Student: The target is a ribosomal protein S18 acetylase RimI-like enzyme from Bacteroidota: MNIRKATPDDIIPLSVLFDAYRVFYKKKSDPEAAQNFLKERITQNDSEILVCETAEGILVGFTQLYPLFSSRRMQKLWLLNDLFVDQEYRGQGLSIQLIDRAKQLVGDTNACGMYLETEKSNFIGNALYPRAGFTHNANSNFYEWNASNY

The starting nanobody, numbered sequentially along its chain, is: QVQLVESGGGLVQAGGSLRLSCAASGRTFRFAAMGWFRQAPGKEREFVAAILSRSGKTYYADSVKGRFTISRDNAKNTVYLQMNSLKPEDTAVYYCAAAFVSMYPSLESLYAYWGQGTQVTVSS

Predicted starting complex, target first:
């Protein structure tokens, strides 16, 4: 199993994997829109994408990180926004391996760390992230404002 | 470029059998799943069967369960569909397809490559 940065040559198989991730979260399948979205993130340099590749060259997992900054630390910060492993490849520690590779990205970019959010009902994620070394922040509120209601 | 080539279609009497083959060729890429879809005249393309590359798990549409068997020869990168107890309603163009993901094997939109199709006609 090889954990590496995505390249432009990955865009087609990655877009299908990304679309499957979206369908898992109850979105309508649209591989063309997924491909266009990922092309734009790569072209705009808006994210870093790490992929999990089998010896046969099949992409079976990914994580996408968005750049942020901590104003109080005056340092770069990464948002671990997406983490997904194909159901057939679960139970092999691939999510931990992807997170460990994301920690290398943090080091390589001189960032101060990673941030993520997940729903309280995400029992799998809420068990995974402490094992991966994340600390739960119970002292902060998270607020959203939706432009579509404006 | 990946190419999928179907073979084994034809005319058969009701109750008969056919075996379809699909050979995948191209550069070094391999697929996470391969499957069969079919389209009868005037109808939308529908899922028939799929097989996952790693586990070998198989999936079938309810209309073909117990009559059709999908199998794969990983060494030849070839998938087969054994069709038994054929009915006139099985008459369609059968398409081989390949996917880069193992999930949602009946979801047509996740299949990236498609063959040209092979005609199966079941006479009454």
């Amino acid at each position: 199993m090889n954990i590496r940065k995505a390249t432009p040559d990955d865009i087609i198989p990655l877009s299908v994997l990304f679309d499957a991730y979206r369908v898992f979260y109850k979105k309508k399948s649209d591989p063309e829109a997924a491909q266009n979205f990922l092309k734009e993130r790569i072209t705009q340099n808006d994210s870093e994408i790490l992929v999990c590749e089998t010896a046969e060259g099949i992409l079976v997992g990914f994580t996408q990180l968005y750049p942020l900054f901590s104003s109080r630390r005056m340092q770069k910060l990464w948002l671990l926004n997406d983490l997904f492993v194909d159901q057939e490849y679960r139970g092999q520690g691939l999510s931990i391996q992807l997170i460990d590779r994301a920690k290398q990205l943090v080091g390589d970019t001189n960032a101060c760390g990673m941030y993520l959010e997940t729903e309280k009902s995400n029992f799998i994620g809420n068990a995974l992230y402490p094992r991966a070394g994340f600390t739960h922040n119970a002292n902060s509120n998270f607020y959203e404002w939706n432009a579509s209601n404006y | 470029q990946v190419q999928l080539v179907e073979s084994g279609g034809g005319l058969v009497q009701a109750g008969g059998s056919l075996r379809l083959s699909c050979a995948a060729s191209g550069r070094t890429f391999r697929f996470a799943a391969m499957g069969w879809f079919r389209q009868a005249p005037g109808k939308e393309r529908e899922f028939v069967a799929a097989i996952l590359s790693r586990s070998g798990k198989t999936y079938y549409a309810d209309s073909v369960k117990g009559r059709f068997t999908i199998s794969r020869d990983n060494a030849k990168n070839t998938v087969y569909l054994q069709m038994n107890s054929l009915k006139p309603e099985d008459t369609a163009v059968y398409y081989c397809a390949a996917a880069f993901v193992s999930m949602y094997p009946s979801l047509e939109s996740l299949y990236a490559y498609w063959g040209q199709g092979t005609q199966v006609t079941v006479s009454s």

Tutor: All structures and binding changes here are computed from predicted interfaces rather than measured.

Student: The first candidate is L110Q. In the binder's CDR3, Leu110 rests against Val16, Asp19 and Ala20 on a target helix. What happens?

Tutor: It is predicted to bind far worse than the starting design, which remains the running best. No reliable pose emerges. Val16 and Ala20 offer a nonpolar surface, which a polar amide probably covers less well than leucine.

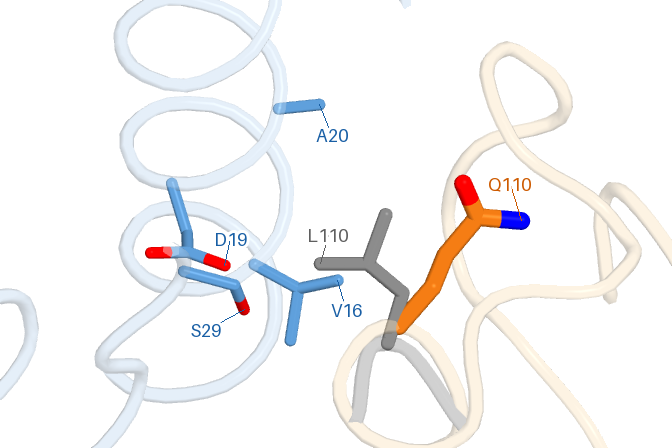
L110Q beside target Val16, Asp19, Ala20 and Ser29, with the old side chain gray, the new one orange and target residues blue. These views use one predicted model apiece and draw its polar contacts as dashes; some don't hold up in repeat predictions, and the text doesn't count them.

Student: What about Y104P? Tyr104, also in CDR3, lies against target Val23 and Phe24 and hydrogen-bonds to the Phe24 backbone.

Tutor: That is computed to be unfavorable, and the binder's placement becomes uncertain. Proline has neither tyrosine's reach nor its hydroxyl, and may also distort the loop.

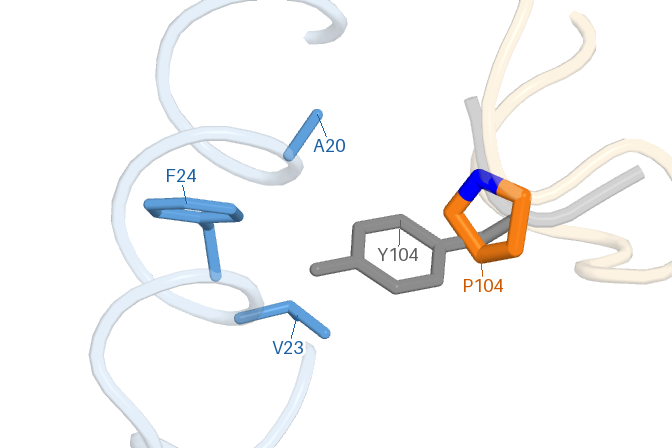
Y104P with target Ala20, Val23 and Phe24.

Student: And L52M/L110D? Leu52 in CDR2 touches target Glu88, while Leu110 covers that helical patch.

Tutor: The pair is far inferior by the score, with no dependable pose. Aspartate would put a charge on nonpolar surface near the target's negative Asp19. That could explain it, but neither mutation is tested alone.

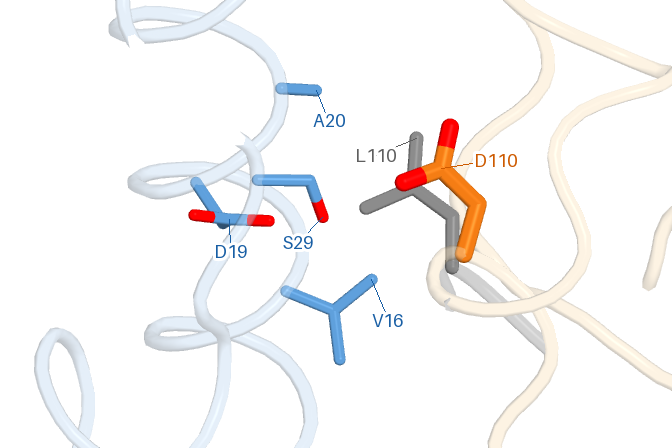
L110D with target Val16, Asp19, Ala20 and Ser29.

Student: How does F31Y fare? Phe31 in CDR1 only grazes target Ile58.

Tutor: Predicted binding is essentially unchanged, so the running best stays. Tyrosine brushes Ile58 just as lightly, and its hydroxyl apparently adds little at this edge.

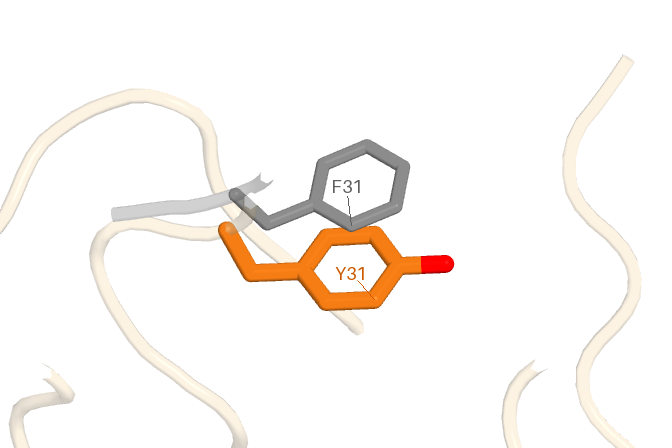
F31Y, with no target residue close enough to be drawn.

Student: Suppose it comes with another change to the leucine over target Val16 and Ala20, as F31Y/L110S?

Tutor: This candidate is predicted to bind far worse and has no trustworthy pose. Since F31Y alone is neutral, L110S is the likely cause. Serine is small and polar, and would leave the patch poorly covered.

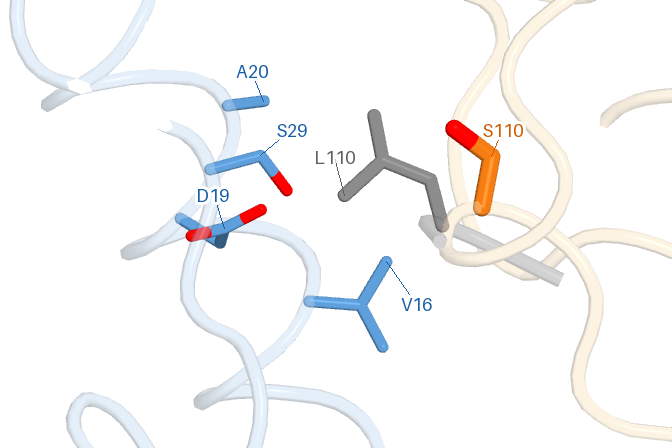
L110S with target Val16, Asp19, Ala20 and Ser29.

Student: Next is S109E. Ser109 in CDR3 hydrogen-bonds to target Ser29 and sits against Pro31.

Tutor: The mutation is computed to be strongly unfavorable, leaving the pose unresolved. Serine makes its hydrogen bond at short range, and glutamate may be too long to fit the same way.

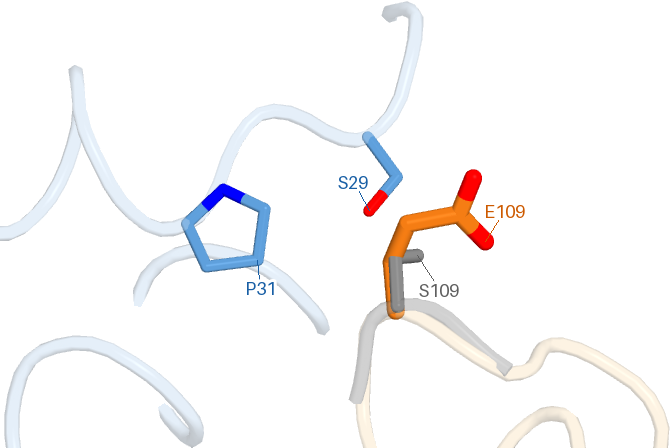
S109E with target Ser29 and Pro31.

Student: Y104H puts a different ring where tyrosine meets target Val23 and Phe24. How does that compare?

Tutor: It is inferior by the score, without a convincing pose. Histidine is shorter and more polar, so, like proline, it probably cannot both cover those residues and reach the Phe24 backbone.

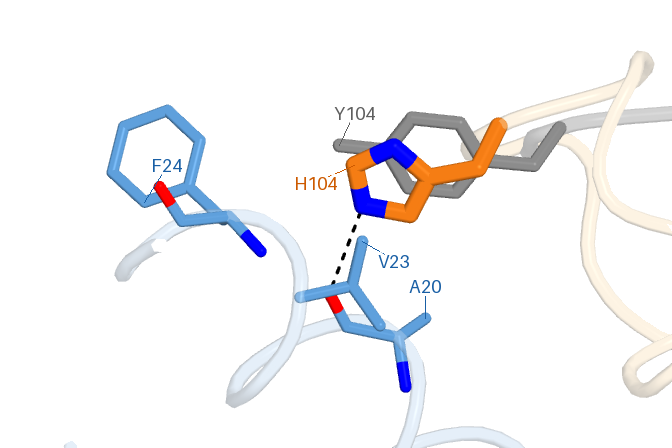
Y104H with target Ala20, Val23 and Phe24.

Student: What of M103K? Met103 in CDR3 nestles against target Phe84 and Gln87.

Tutor: Lysine is predicted to bind far worse, and no pose can be relied on. Its positive charge may be costly to bury beside Phe84, especially with target Arg90 nearby.

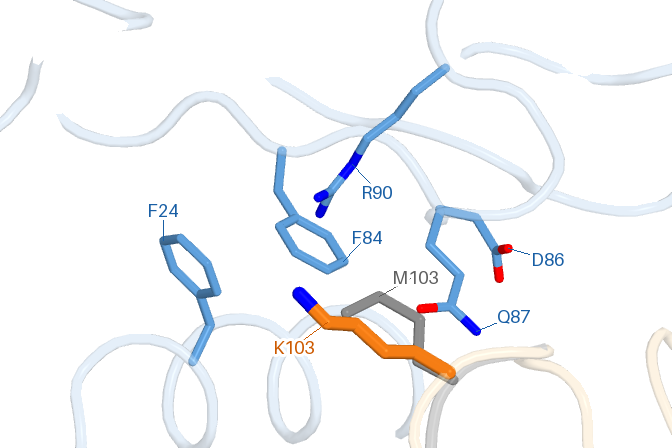
M103K with target Phe24, Phe84, Asp86, Gln87 and Arg90.

Student: And S102M? This CDR3 serine touches target Glu88, and its backbone hydrogen-bonds to Asp86.

Tutor: That is far inferior by the score, again with no clear pose. Where the binder's backbone approaches so closely, methionine may lack room. The starting design is still the running best.

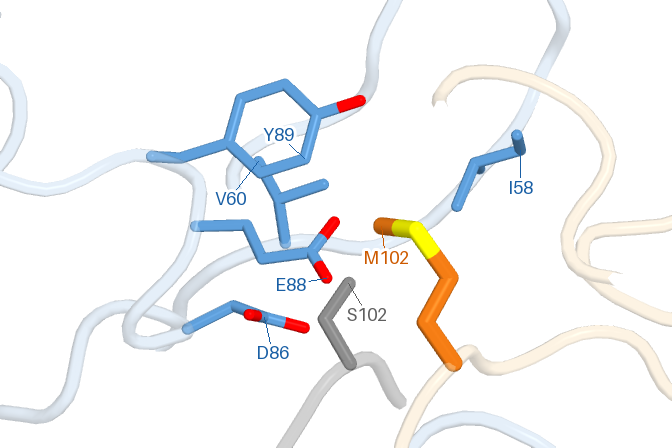
S102M with target Ile58, Val60, Asp86, Glu88 and Tyr89.

Student: Then comes F29S. The binder's Phe29, in CDR1, has no consistent contact with the target.

Tutor: It is predicted to bind better and becomes the running best. The binder's new Ser29 hydrogen-bonds to the backbone of target Glu56. A small polar side chain seems to suit this loop, making a contact the bulky ring does not.

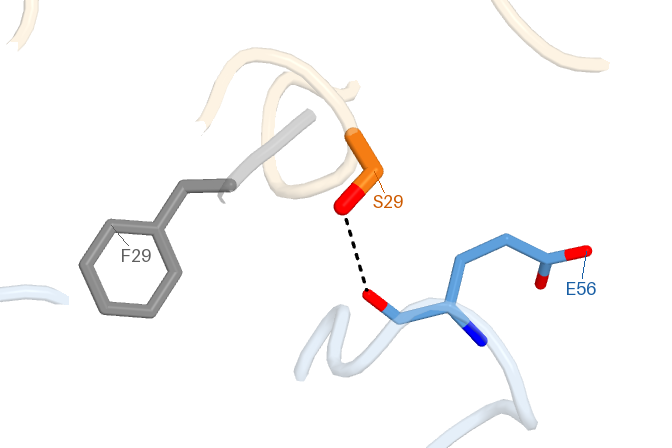
F29S with target Glu56.

Student: On that background, what does M103Q/S106D do? Met103 now contacts target Phe84, Asp86 and Gln87, while Ser106 in CDR3 has no lasting partner.

Tutor: The pair is computed to be favorable and joins F29S in the running best. Gln103 keeps those contacts and adds hydrogen bonds to the backbones of target Val85 and Gln87. The binder's Val101 gains contact with Phe84, and its Ser102 meets Gln87 and forms a backbone hydrogen bond to it, although its Arg54 loses a bond to the Glu88 backbone.

Glutamine is about methionine's length, and its amide can both donate and accept hydrogen bonds, which plausibly explains the gain. Asp106 still has no regular contact, but the two mutations are not tested separately.

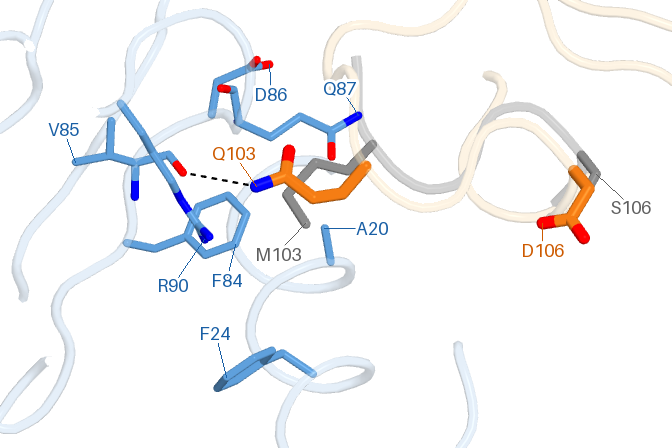
M103Q/S106D, with target Ala20, Phe24, Phe84, Val85, Asp86, Gln87 and Arg90.

Student: What if Q103H replaces that glutamine, with its bonds to the target's Val85 and Gln87 backbones?

Tutor: The candidate is predicted to bind far worse than the running best. Histidine keeps the packing and the Gln87 bond, but loses the Val85 bond, and binder Val101 loses Phe84. A rigid ring probably cannot reproduce the amide's geometry.

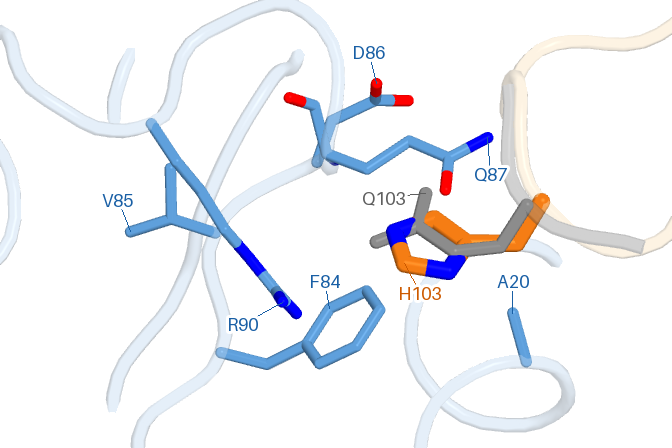
Q103H with target Ala20, Phe84, Val85, Asp86, Gln87 and Arg90.

Student: And Q103E, which swaps the same hydrogen-bonding amide for a carboxylate?

Tutor: By the score, it is far inferior. Glu103 touches target Ala20, Phe84 and Gln87, keeps the Gln87 bond and forms a salt bridge with Arg90. However, it sits near negative Asp86 and loses the Val85 bond. Binder Val101 also loses Ala20 and Phe84, and Ser102 no longer packs against Gln87. Repulsion and the missing donor likely outweigh the salt bridge, so Gln103 stays.

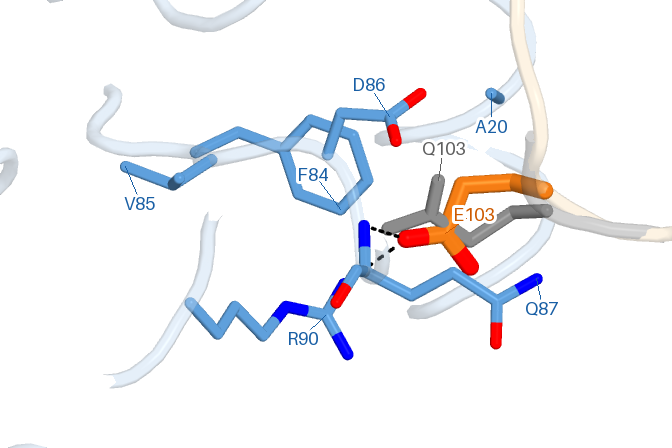
Q103E with target Ala20, Phe84, Val85, Asp86, Gln87 and Arg90.

Student: How about R54D? Arg54 in CDR2 lies along target Glu88 and Tyr89.

Tutor: The swap is computed to be highly unfavorable, with no credible pose. Aspartate is probably too short for that packing and would bring a negative charge toward Glu88.

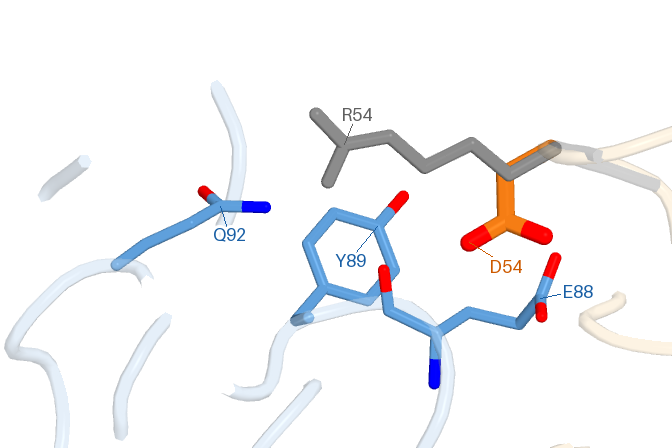
R54D with target Glu88, Tyr89 and Gln92.

Student: And A99S? Ala99 in CDR3 makes no persistent target contact.

Tutor: It is superior by the score and becomes the running best. Ser99 only skims target Val16, so the contacts do not explain the gain.

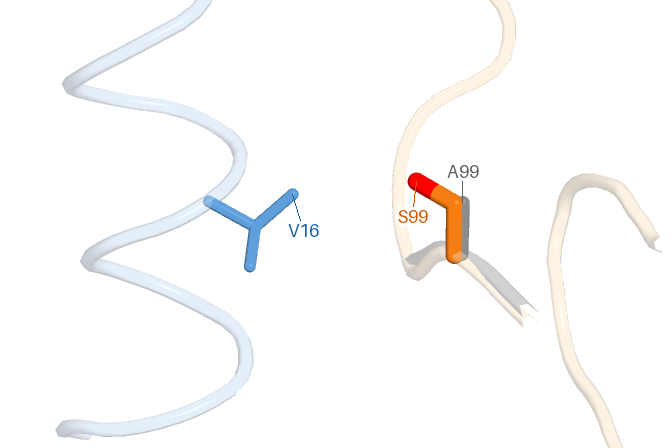
A99S with target Val16.

Student: Which design is best overall?

Tutor: The one carrying F29S/A99S/M103Q/S106D. It has a confidently modelled interface and is predicted to bind far better than the start: QVQLVESGGGLVQAGGSLRLSCAASGRTSRFAAMGWFRQAPGKEREFVAAILSRSGKTYYADSVKGRFTISRDNAKNTVYLQMNSLKPEDTAVYYCAASFVSQYPDLESLYAYWGQGTQVTVSS

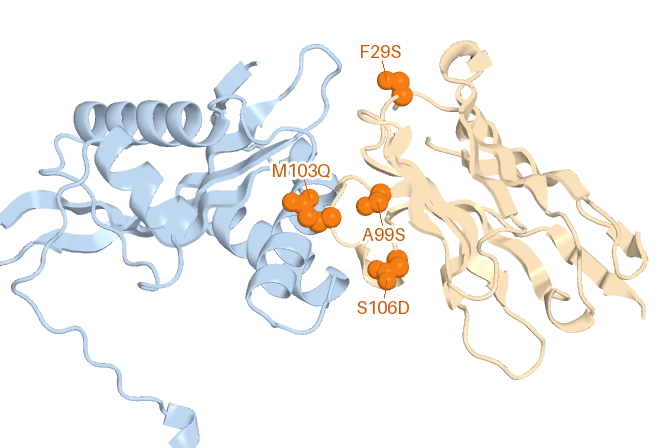
The final complex, with the target pale blue, the binder pale orange and side chains that differ from the start as orange spheres.

Student: So what does this target want from a binder?

Tutor: The predictions favor a CDR3 that covers the target's helical face from Ile12 to Phe24 with largely nonpolar side chains. Leu110 and Tyr104 are preferred to every replacement tried, while Phe100, Val101 and Leu107 add contacts but are untested. Against target Phe84 to Gln87, binder position 103 favors a neutral, flexible amide that hydrogen-bonds to backbone. Small serines suit binder positions 102 and 109, and also 29 and 99. In CDR2, Arg54 suits the target's Glu88 and Tyr89, with Leu52 and Ser55 also meeting Glu88.

The predictions argue against polar residues at binder position 110, proline or histidine at 104, long side chains at 102 and 109, either charge or histidine at 103, and aspartate at 54.